# A nanobody interface with a TfoX C-terminal domain

## The starting design

The starting design is a 126-residue nanobody that rests all three of its CDR loops against a mostly helical surface of its target, a TfoX C-terminal domain-containing protein from Bacillota. All structures and outcomes here are computed, and none comes from an assay.

Target: MVELSELPNIGKVLEQELINTGTRTPTELRNVGSKAAFLRIWENDHTACLSKLCALEGAIKGIRWHDLDETKKMELKSFYQTL

Starting nanobody: QVQLQESGGGLVQAGGSLRLSCAASERLSEFISVGWFRQGPGKEREFAAAILLYRDQTYYADSVKGRFTISRDNDKNTVYLQMNSLKPDDTAVYYCAATVGYSRGGYPRPDYYDYWGQGTQVTVSS

The two are predicted to dock like this:
Amino acid sequence: MVELSELPNIGKVLEQELINTGTRTPTELRNVGSKAAFLRIWENDHTACLSKLCALEGAIKGIRWHDLDETKKMELKSFYQTL
Amino acid sequence: QVQLQESGGGLVQAGGSLRLSCAASERLSEFISVGWFRQGPGKEREFAAAILLYRDQTYYADSVKGRFTISRDNDKNTVYLQMNSLKPDDTAVYYCAATVGYSRGGYPRPDYYDYWGQGTQVTVSS
Repeated sequence: MVELSELPNIGKVLEQELINTGTRTPTELRNVGSKAAFLRIWENDHTACLSKLCALEGAIKGIRWHDLDETKKMELKSFYQTL
Repeated sequence: QVQLQESGGGLVQAGGSLRLSCAASERLSEFISVGWFRQGPGKEREFAAAILLYRDQTYYADSVKGRFTISRDNDKNTVYLQMNSLKPDDTAVYYCAATVGYSRGGYPRPDYYDYWGQGTQVTVSS
């Protein structure tokens, strides 16, 4: 299908961060989910922020992260705050 | 609402095997970790095994290491506990637990987990 950076919200930098931490394809990203993929990156780089987590969820859903519904945004924020 | 349901418990003779299942009402990708805990007669609930779902890392209490194996099946939203070489001391109610939060090293603590099943009895006879 497509490379990670062809998904919404994912540029070359985020694509490389995903690949470097074991998420190599859009199918793998969908299988592990946004939280798992984000945690893998965050464990290597604690400057990874909530917007990156939202970007990954939007990419999985095929939408811009701004277009995530408010319930999902609140869920991701709550998860992020546990870190 | 997240629900966890254990199954597979029962009566088994020492040396036997059982496989416990923990079926979740949500996709496993919604959870960070799943753990199995057990409570024997007159004892406190204690850690048995956990899987950190985000990296497929597993951990075991020393008392079960080498005999128990935790695994997952994403398609069935189920986590398993394969229990081999069972001993009478393994007699307990076994609980599945899951969390959506992250805490490094928190997996053996009951208070780390947000959701709990009702438990399934495992009885190992001599």

Numbering runs sequentially along each chain and follows no antibody scheme. In CDR1, Ile32 lies against the target's Leu39 and Phe79. CDR2 places Tyr54 on the target's helix from Ala36 to Glu43, while Arg55 forms a salt bridge with that glutamate. From CDR3, Tyr102 reaches the target's Leu39, Trp42, Glu43 and Leu83. Each round edits the nanobody that is the running best at that point.

## The loops along the target's helices

The first round changes Glu30 to Leu and Tyr54 to Phe. Glu30 sits near the like charge of the target's Glu75. Tyr54 covers the target's Ala36, Leu39 and Glu43, with hydrogen bonds to Glu43 and, through backbone, Arg40. The predicted interface is worse than that of the running best, and no reliable pose emerges. Losing the tyrosine hydroxyl may matter, but the two edits cannot be separated.

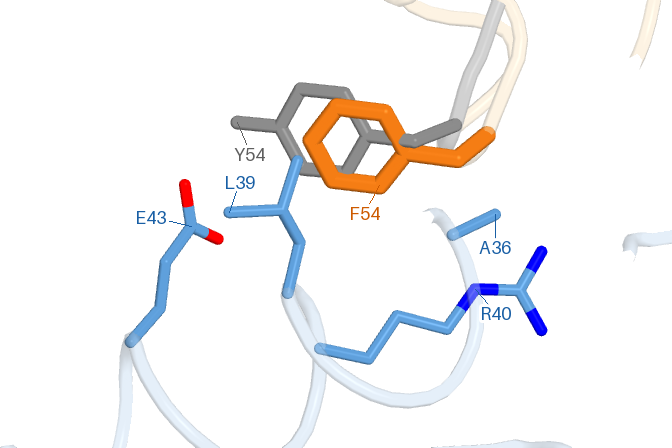
Tyr54 to Phe, overlaid on the earlier pose by target Ala36, Leu39, Arg40 and Glu43, with the old side chain gray, the new one orange and target residues blue. Only one of the repeated predictions is pictured each time, with dashes for its possible hydrogen bonds; the description keeps to bonds found in a majority of the models.

The second round, in CDR3, changes Val100 to Tyr and Tyr102 to His. Val100 only grazes the target's Phe79, whereas Tyr102 lies on Leu39, Trp42 and Leu83 and hydrogen-bonds to Glu43. Carrying both edits, the binder is expected to attach less firmly, and its placement is uncertain. Histidine may cover this hydrophobic patch poorly, or a tyrosine at 100 may crowd it.

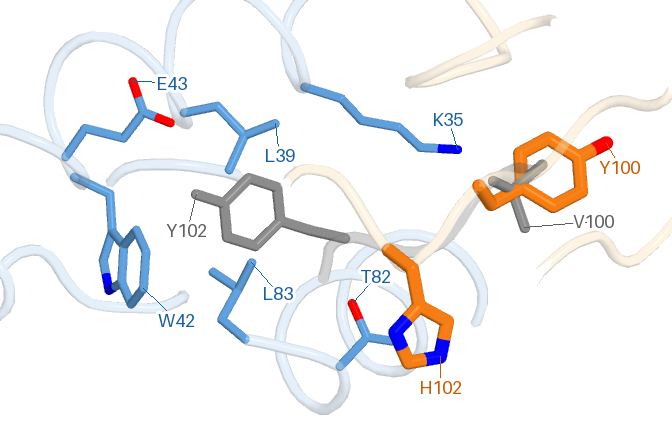
Val100 to Tyr and Tyr102 to His, overlaid on the earlier pose by target Lys35, Leu39, Trp42 and Glu43.

The third round pairs Tyr54 to Ser, on the target's Ala36 and Leu39, with Gly101 to Leu, which replaces a faint contact with the target's Thr82. Per the model, binding moves downward, leaving no dependable pose. Serine cannot supply a ring's surface, and leucine could also strain CDR3.

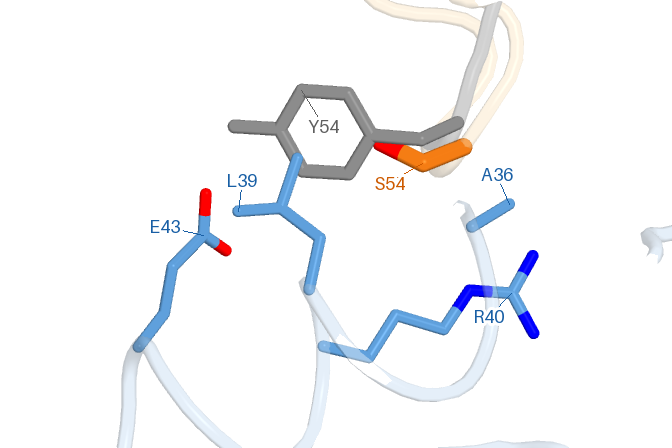
Tyr54 to Ser, with target Ala36, Leu39, Arg40 and Glu43.

The fourth round combines Ile32 to Val with Tyr54 to Phe, at two positions that both touch the target's Leu39. The interface is likely poorer, and the model cannot place the binder with confidence. Each edit trims one heavy atom, which may loosen a close fit. The starting design remains the running best.

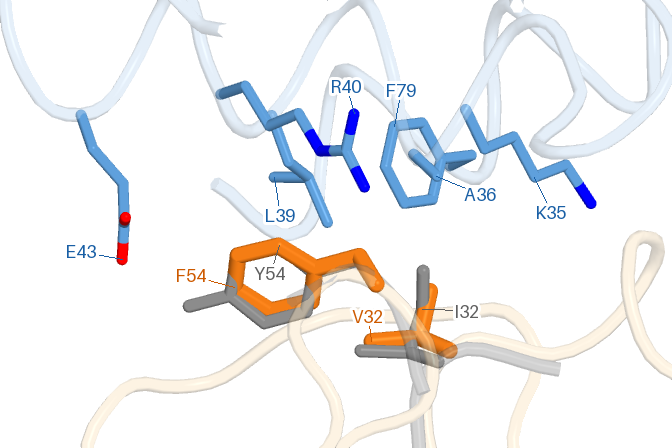
Ile32 to Val and Tyr54 to Phe, with target Leu39, Glu43 and Phe79.

## The edge around the target's Val32

The fifth round changes Ser29 to Asn and Leu53 to Trp. Ser29 brushes the target's Asn31 and Val32, and Leu53 has no lasting contact. With these edits the binder is predicted to hold more firmly, and both are carried forward. Asn29 hydrogen-bonds to the backbone of the target's Arg30 and rests on Gly33. Trp53 meets the target's Val32 and makes a backbone hydrogen bond to Arg40.

Elsewhere, framework Asn74 reaches the target's Asn31, and Tyr54 loses its hydrogen bond to Glu43. The binder's Glu30 gains a salt bridge with the target's Lys72 but also approaches the acidic Glu57. The pair plausibly helps by extending the interface, though neither edit can be credited alone.

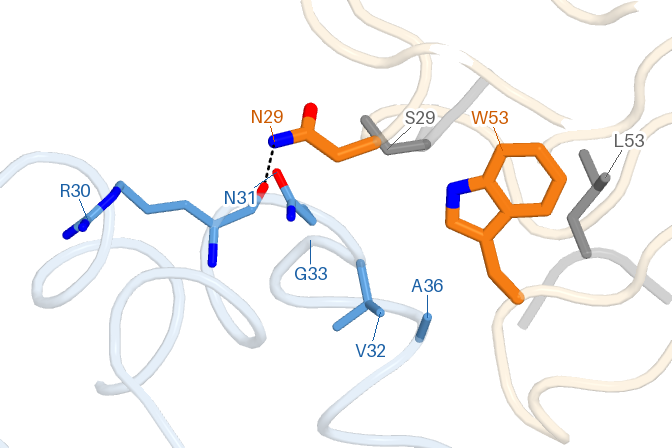
Ser29 to Asn and Leu53 to Trp, with target Arg30, Asn31, Val32 and Gly33.

The sixth round changes Asn29 to Ile, beside the target's Arg30 and Gly33, and Tyr54 to Lys, over Ala36, Leu39 and Glu43. Modelled binding falls steeply, with no trustworthy pose. Isoleucine lacks the hydrogen-bonding amide, and lysine probably makes a poor substitute for a ring, even with an acid nearby.

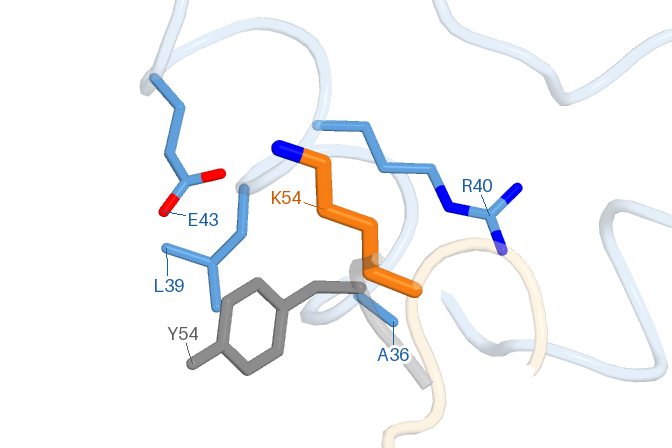
Tyr54 to Lys, overlaid on the earlier pose by target Ala36, Leu39, Arg40 and Glu43.

## The face around the target's Leu39

The seventh round makes one edit, Tyr54 to Asn, replacing the ring that spans the target's Ala36, Leu39 and Glu43. The predicted interface is far worse, and the pose becomes unreliable. Here the loss belongs to position 54 alone, suggesting that a small polar side chain cannot cover this stretch of helix.

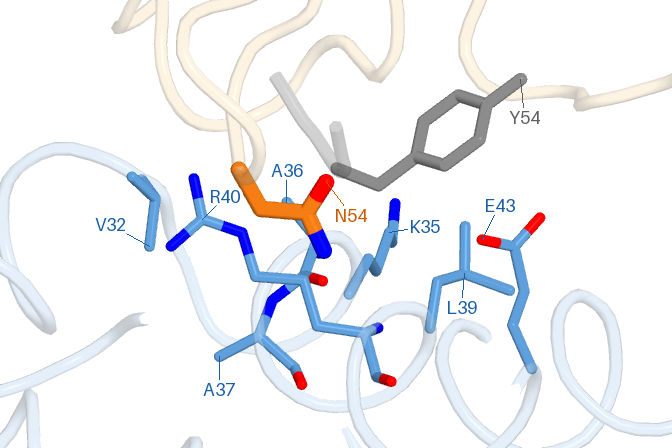
Tyr54 to Asn, overlaid on the earlier pose by target Ala36, Leu39, Arg40 and Glu43.

The eighth round changes Tyr102 to Arg, where the tyrosine contacts the target's Leu39, Trp42, Glu43 and Leu83. The binder is expected to grip less firmly. Arg102 merely skims the target's Thr82 and forms no salt bridge with Glu43. This patch appears to value an aromatic surface above a complementary charge.

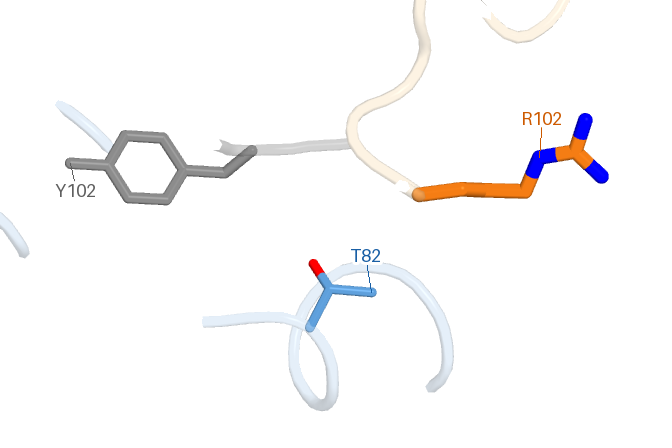
Tyr102 to Arg near target Thr82, with the old binder overlaid on the new pose.

## The surroundings of the target's Lys35 and Arg40

The ninth round changes Glu30 to Tyr and Val100 to Thr. Glu30 pairs with the target's Lys72 but lies near Glu57 and Glu75, while Val100 scarcely reaches Phe79. Predicted binding rises, and this variant becomes the running best. Tyr30 rests on the target's Glu75 and makes a backbone hydrogen bond to Lys35. Thr100 lightly touches Lys35 and Phe79, and Trp53 leaves Val32. Trading charge repulsion for packing may outweigh the lost salt bridge, although the threonine could contribute too.

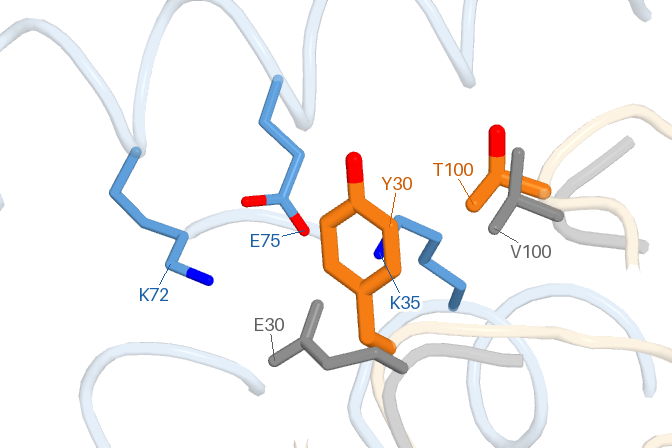
Glu30 to Tyr and Val100 to Thr, with target Lys35, Lys72 and Glu75.

The tenth round changes Tyr30 to Gln, at the target's Lys35 and Glu75, and Tyr54 to Arg, on Ala36, Leu39 and Glu43. The interface is likely much worse, and no convincing pose is found. Two rings disappear together, and the new arginine may also be repelled by the target's Arg40.

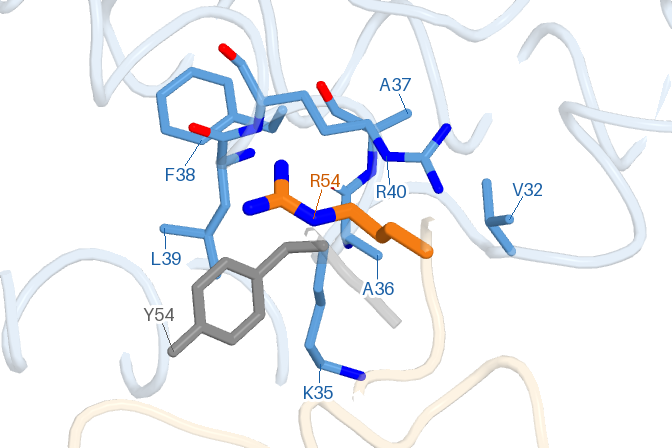
Tyr54 to Arg, overlaid on the earlier pose by target Ala36, Leu39 and Arg40.

The eleventh round changes Tyr54 to Val, on the same helix, and Asp56 to Tyr, where the aspartate just reaches the target's Arg40. Computed attachment is far weaker, with the binder's position in doubt. Valine is hydrophobic but perhaps too short, and removing an acid near Arg40 could add to the cost.

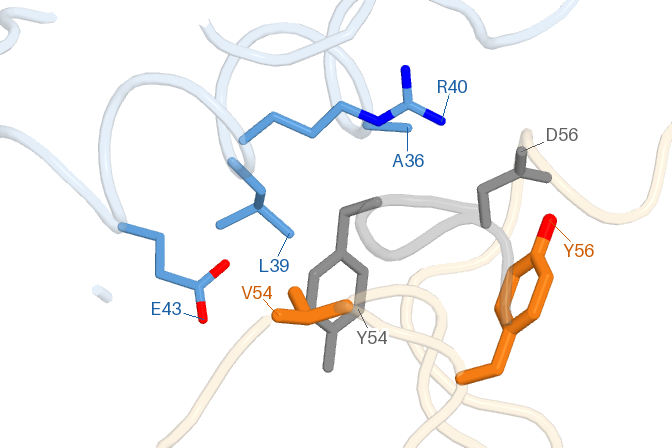
Tyr54 to Val and Asp56 to Tyr, with target Ala36, Leu39, Arg40 and Glu43.

The twelfth round changes Thr100 to Ser, removing a methyl group from a residue in light contact with the target's Lys35 and Phe79. Per the model, binding improves, so serine is kept. Its own contacts are unchanged, while Trp53 returns to the target's Val32 and Tyr102 stops packing against Glu43. These shifts do not clearly explain the gain.

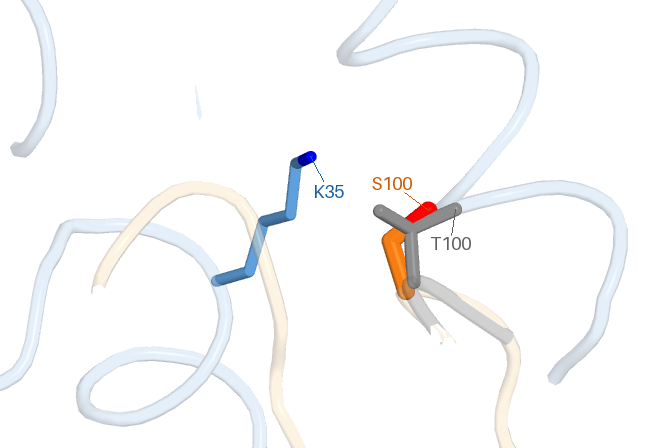
Thr100 to Ser, beside target Lys35.

## The rim of the interface

The thirteenth round changes Trp53 to Gln and Arg104 to Tyr. Trp53 contacts the target's Val32 and Arg40, and Arg104 grazes His46. The predicted interface is much poorer, and no pose is credible. The missing indole bulk may be responsible, but so may the change in CDR3.

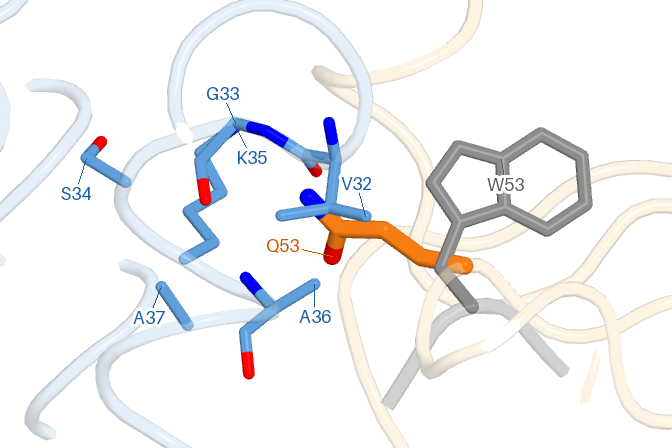
Trp53 to Gln, overlaid on the earlier pose by target Val32, Gly33 and Ala36.

The fourteenth round changes Asn29 to Leu, at the target's Arg30 and Gly33, and Tyr54 to Phe, at Ala36, Leu39 and Glu43. The binder is expected to attach far less firmly and cannot be placed reliably. Leucine cannot reproduce the amide's hydrogen bond, a plausible cost. Every variant with Phe54 fares worse, but each carries a second edit, so the hydroxyl's role stays unresolved.

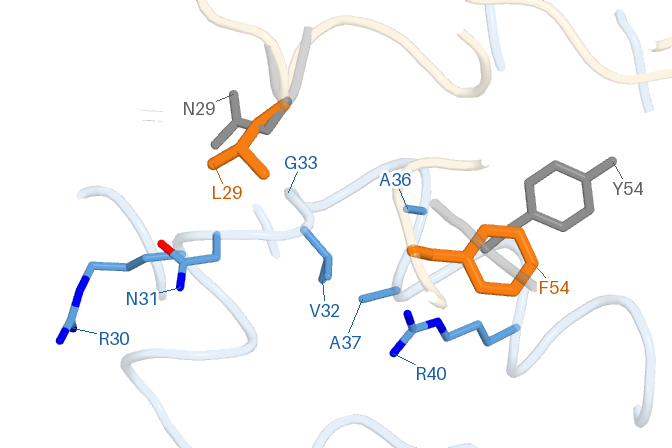
Asn29 to Leu and Tyr54 to Phe, overlaid on the earlier pose by target Arg30, Gly33, Ala36 and Arg40.

The fifteenth round changes Ser100 to Thr and Gly101 to Lys. The serine brushes the target's Lys35 and Phe79, and the glycine brushes Thr82. Modelled binding moves upward, and both edits are retained. Thr100 now packs against Lys35, while Lys101 has no persistent partner. Asn29 gains the target's Val32 and Tyr102 regains packing on Glu43, as Ile32 leaves Phe79 and Trp53 leaves Val32.

This variant differs from the ninth-round design only by Lys101, which points to that residue as the source of the gain. Its contacts offer no explanation, though it might act through loop shape or overall charge.

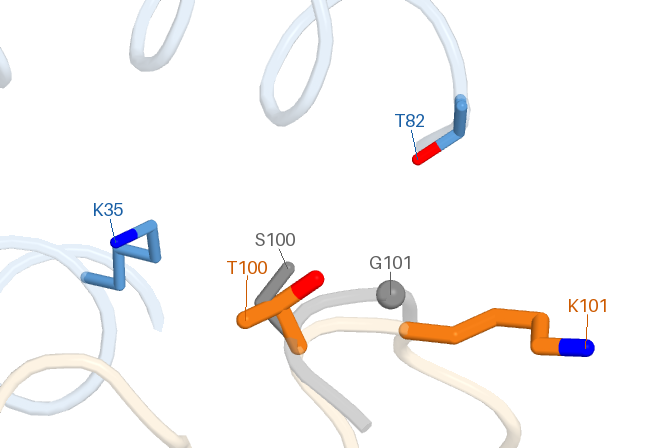
Ser100 to Thr and Gly101 to Lys, with target Lys35 and Thr82.

The sixteenth round changes Tyr30 to Glu, at the target's Lys35 and Glu75, and Trp53 to Gly, at a position with a backbone hydrogen bond to Arg40. The interface is likely far worse than that of the running best. Glu30 recovers its salt bridge with the target's Lys72, along with its proximity to Glu57 and Glu75. Gly53 keeps the backbone bond. Ile32 regains Phe79 and Tyr54 a backbone bond to Arg40, but Asn74 loses the target's Asn31. Renewed repulsion and a more flexible CDR2 could both contribute.

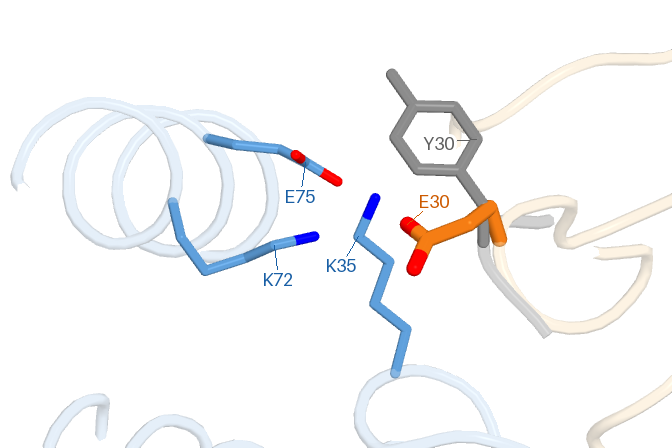
Tyr30 to Glu, with target Lys35, Lys72 and Glu75.

## What the target asks of a binder

The best design overall comes from the fifteenth round. It differs from the start by Asn29, Tyr30, Trp53, Thr100 and Lys101, and is predicted to bind far better, with a confidently modelled interface.

Final nanobody: QVQLQESGGGLVQAGGSLRLSCAASERLNYFISVGWFRQGPGKEREFAAAILWYRDQTYYADSVKGRFTISRDNDKNTVYLQMNSLKPDDTAVYYCAATTKYSRGGYPRPDYYDYWGQGTQVTVSS

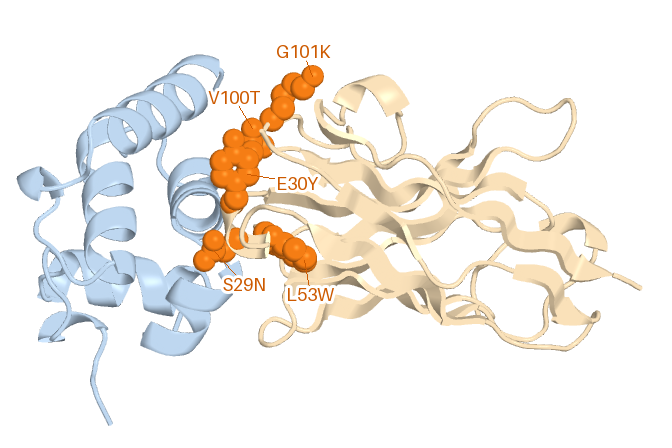
The final complex, with the target pale blue, the binder pale orange and side chains that differ from the start as orange spheres.

The predictions favor tyrosines at binder positions 54 and 102, flanking the target's Leu39 and Glu43. Single edits support both, most strongly at 54. Hydrophobic Ile32 covers the target's Lys35 and Leu39, and Arg55, never edited, supplies the salt bridge to Glu43.

Around this core, on evidence from paired edits, they favor an amide at 29 for the target's Arg30 backbone, an uncharged ring at 30 against Glu75, and tryptophan at 53. A small hydroxyl-bearing residue suits position 100, and lysine is preferred to glycine at 101 despite lacking a steady contact.

The predictions argue against replacing either core tyrosine, especially with a small or charged residue. More tentatively, they disfavor an aliphatic side chain at 29, the loss of bulk at 53, and an acid at 30, where the target's Lys72 comes with two acidic neighbors.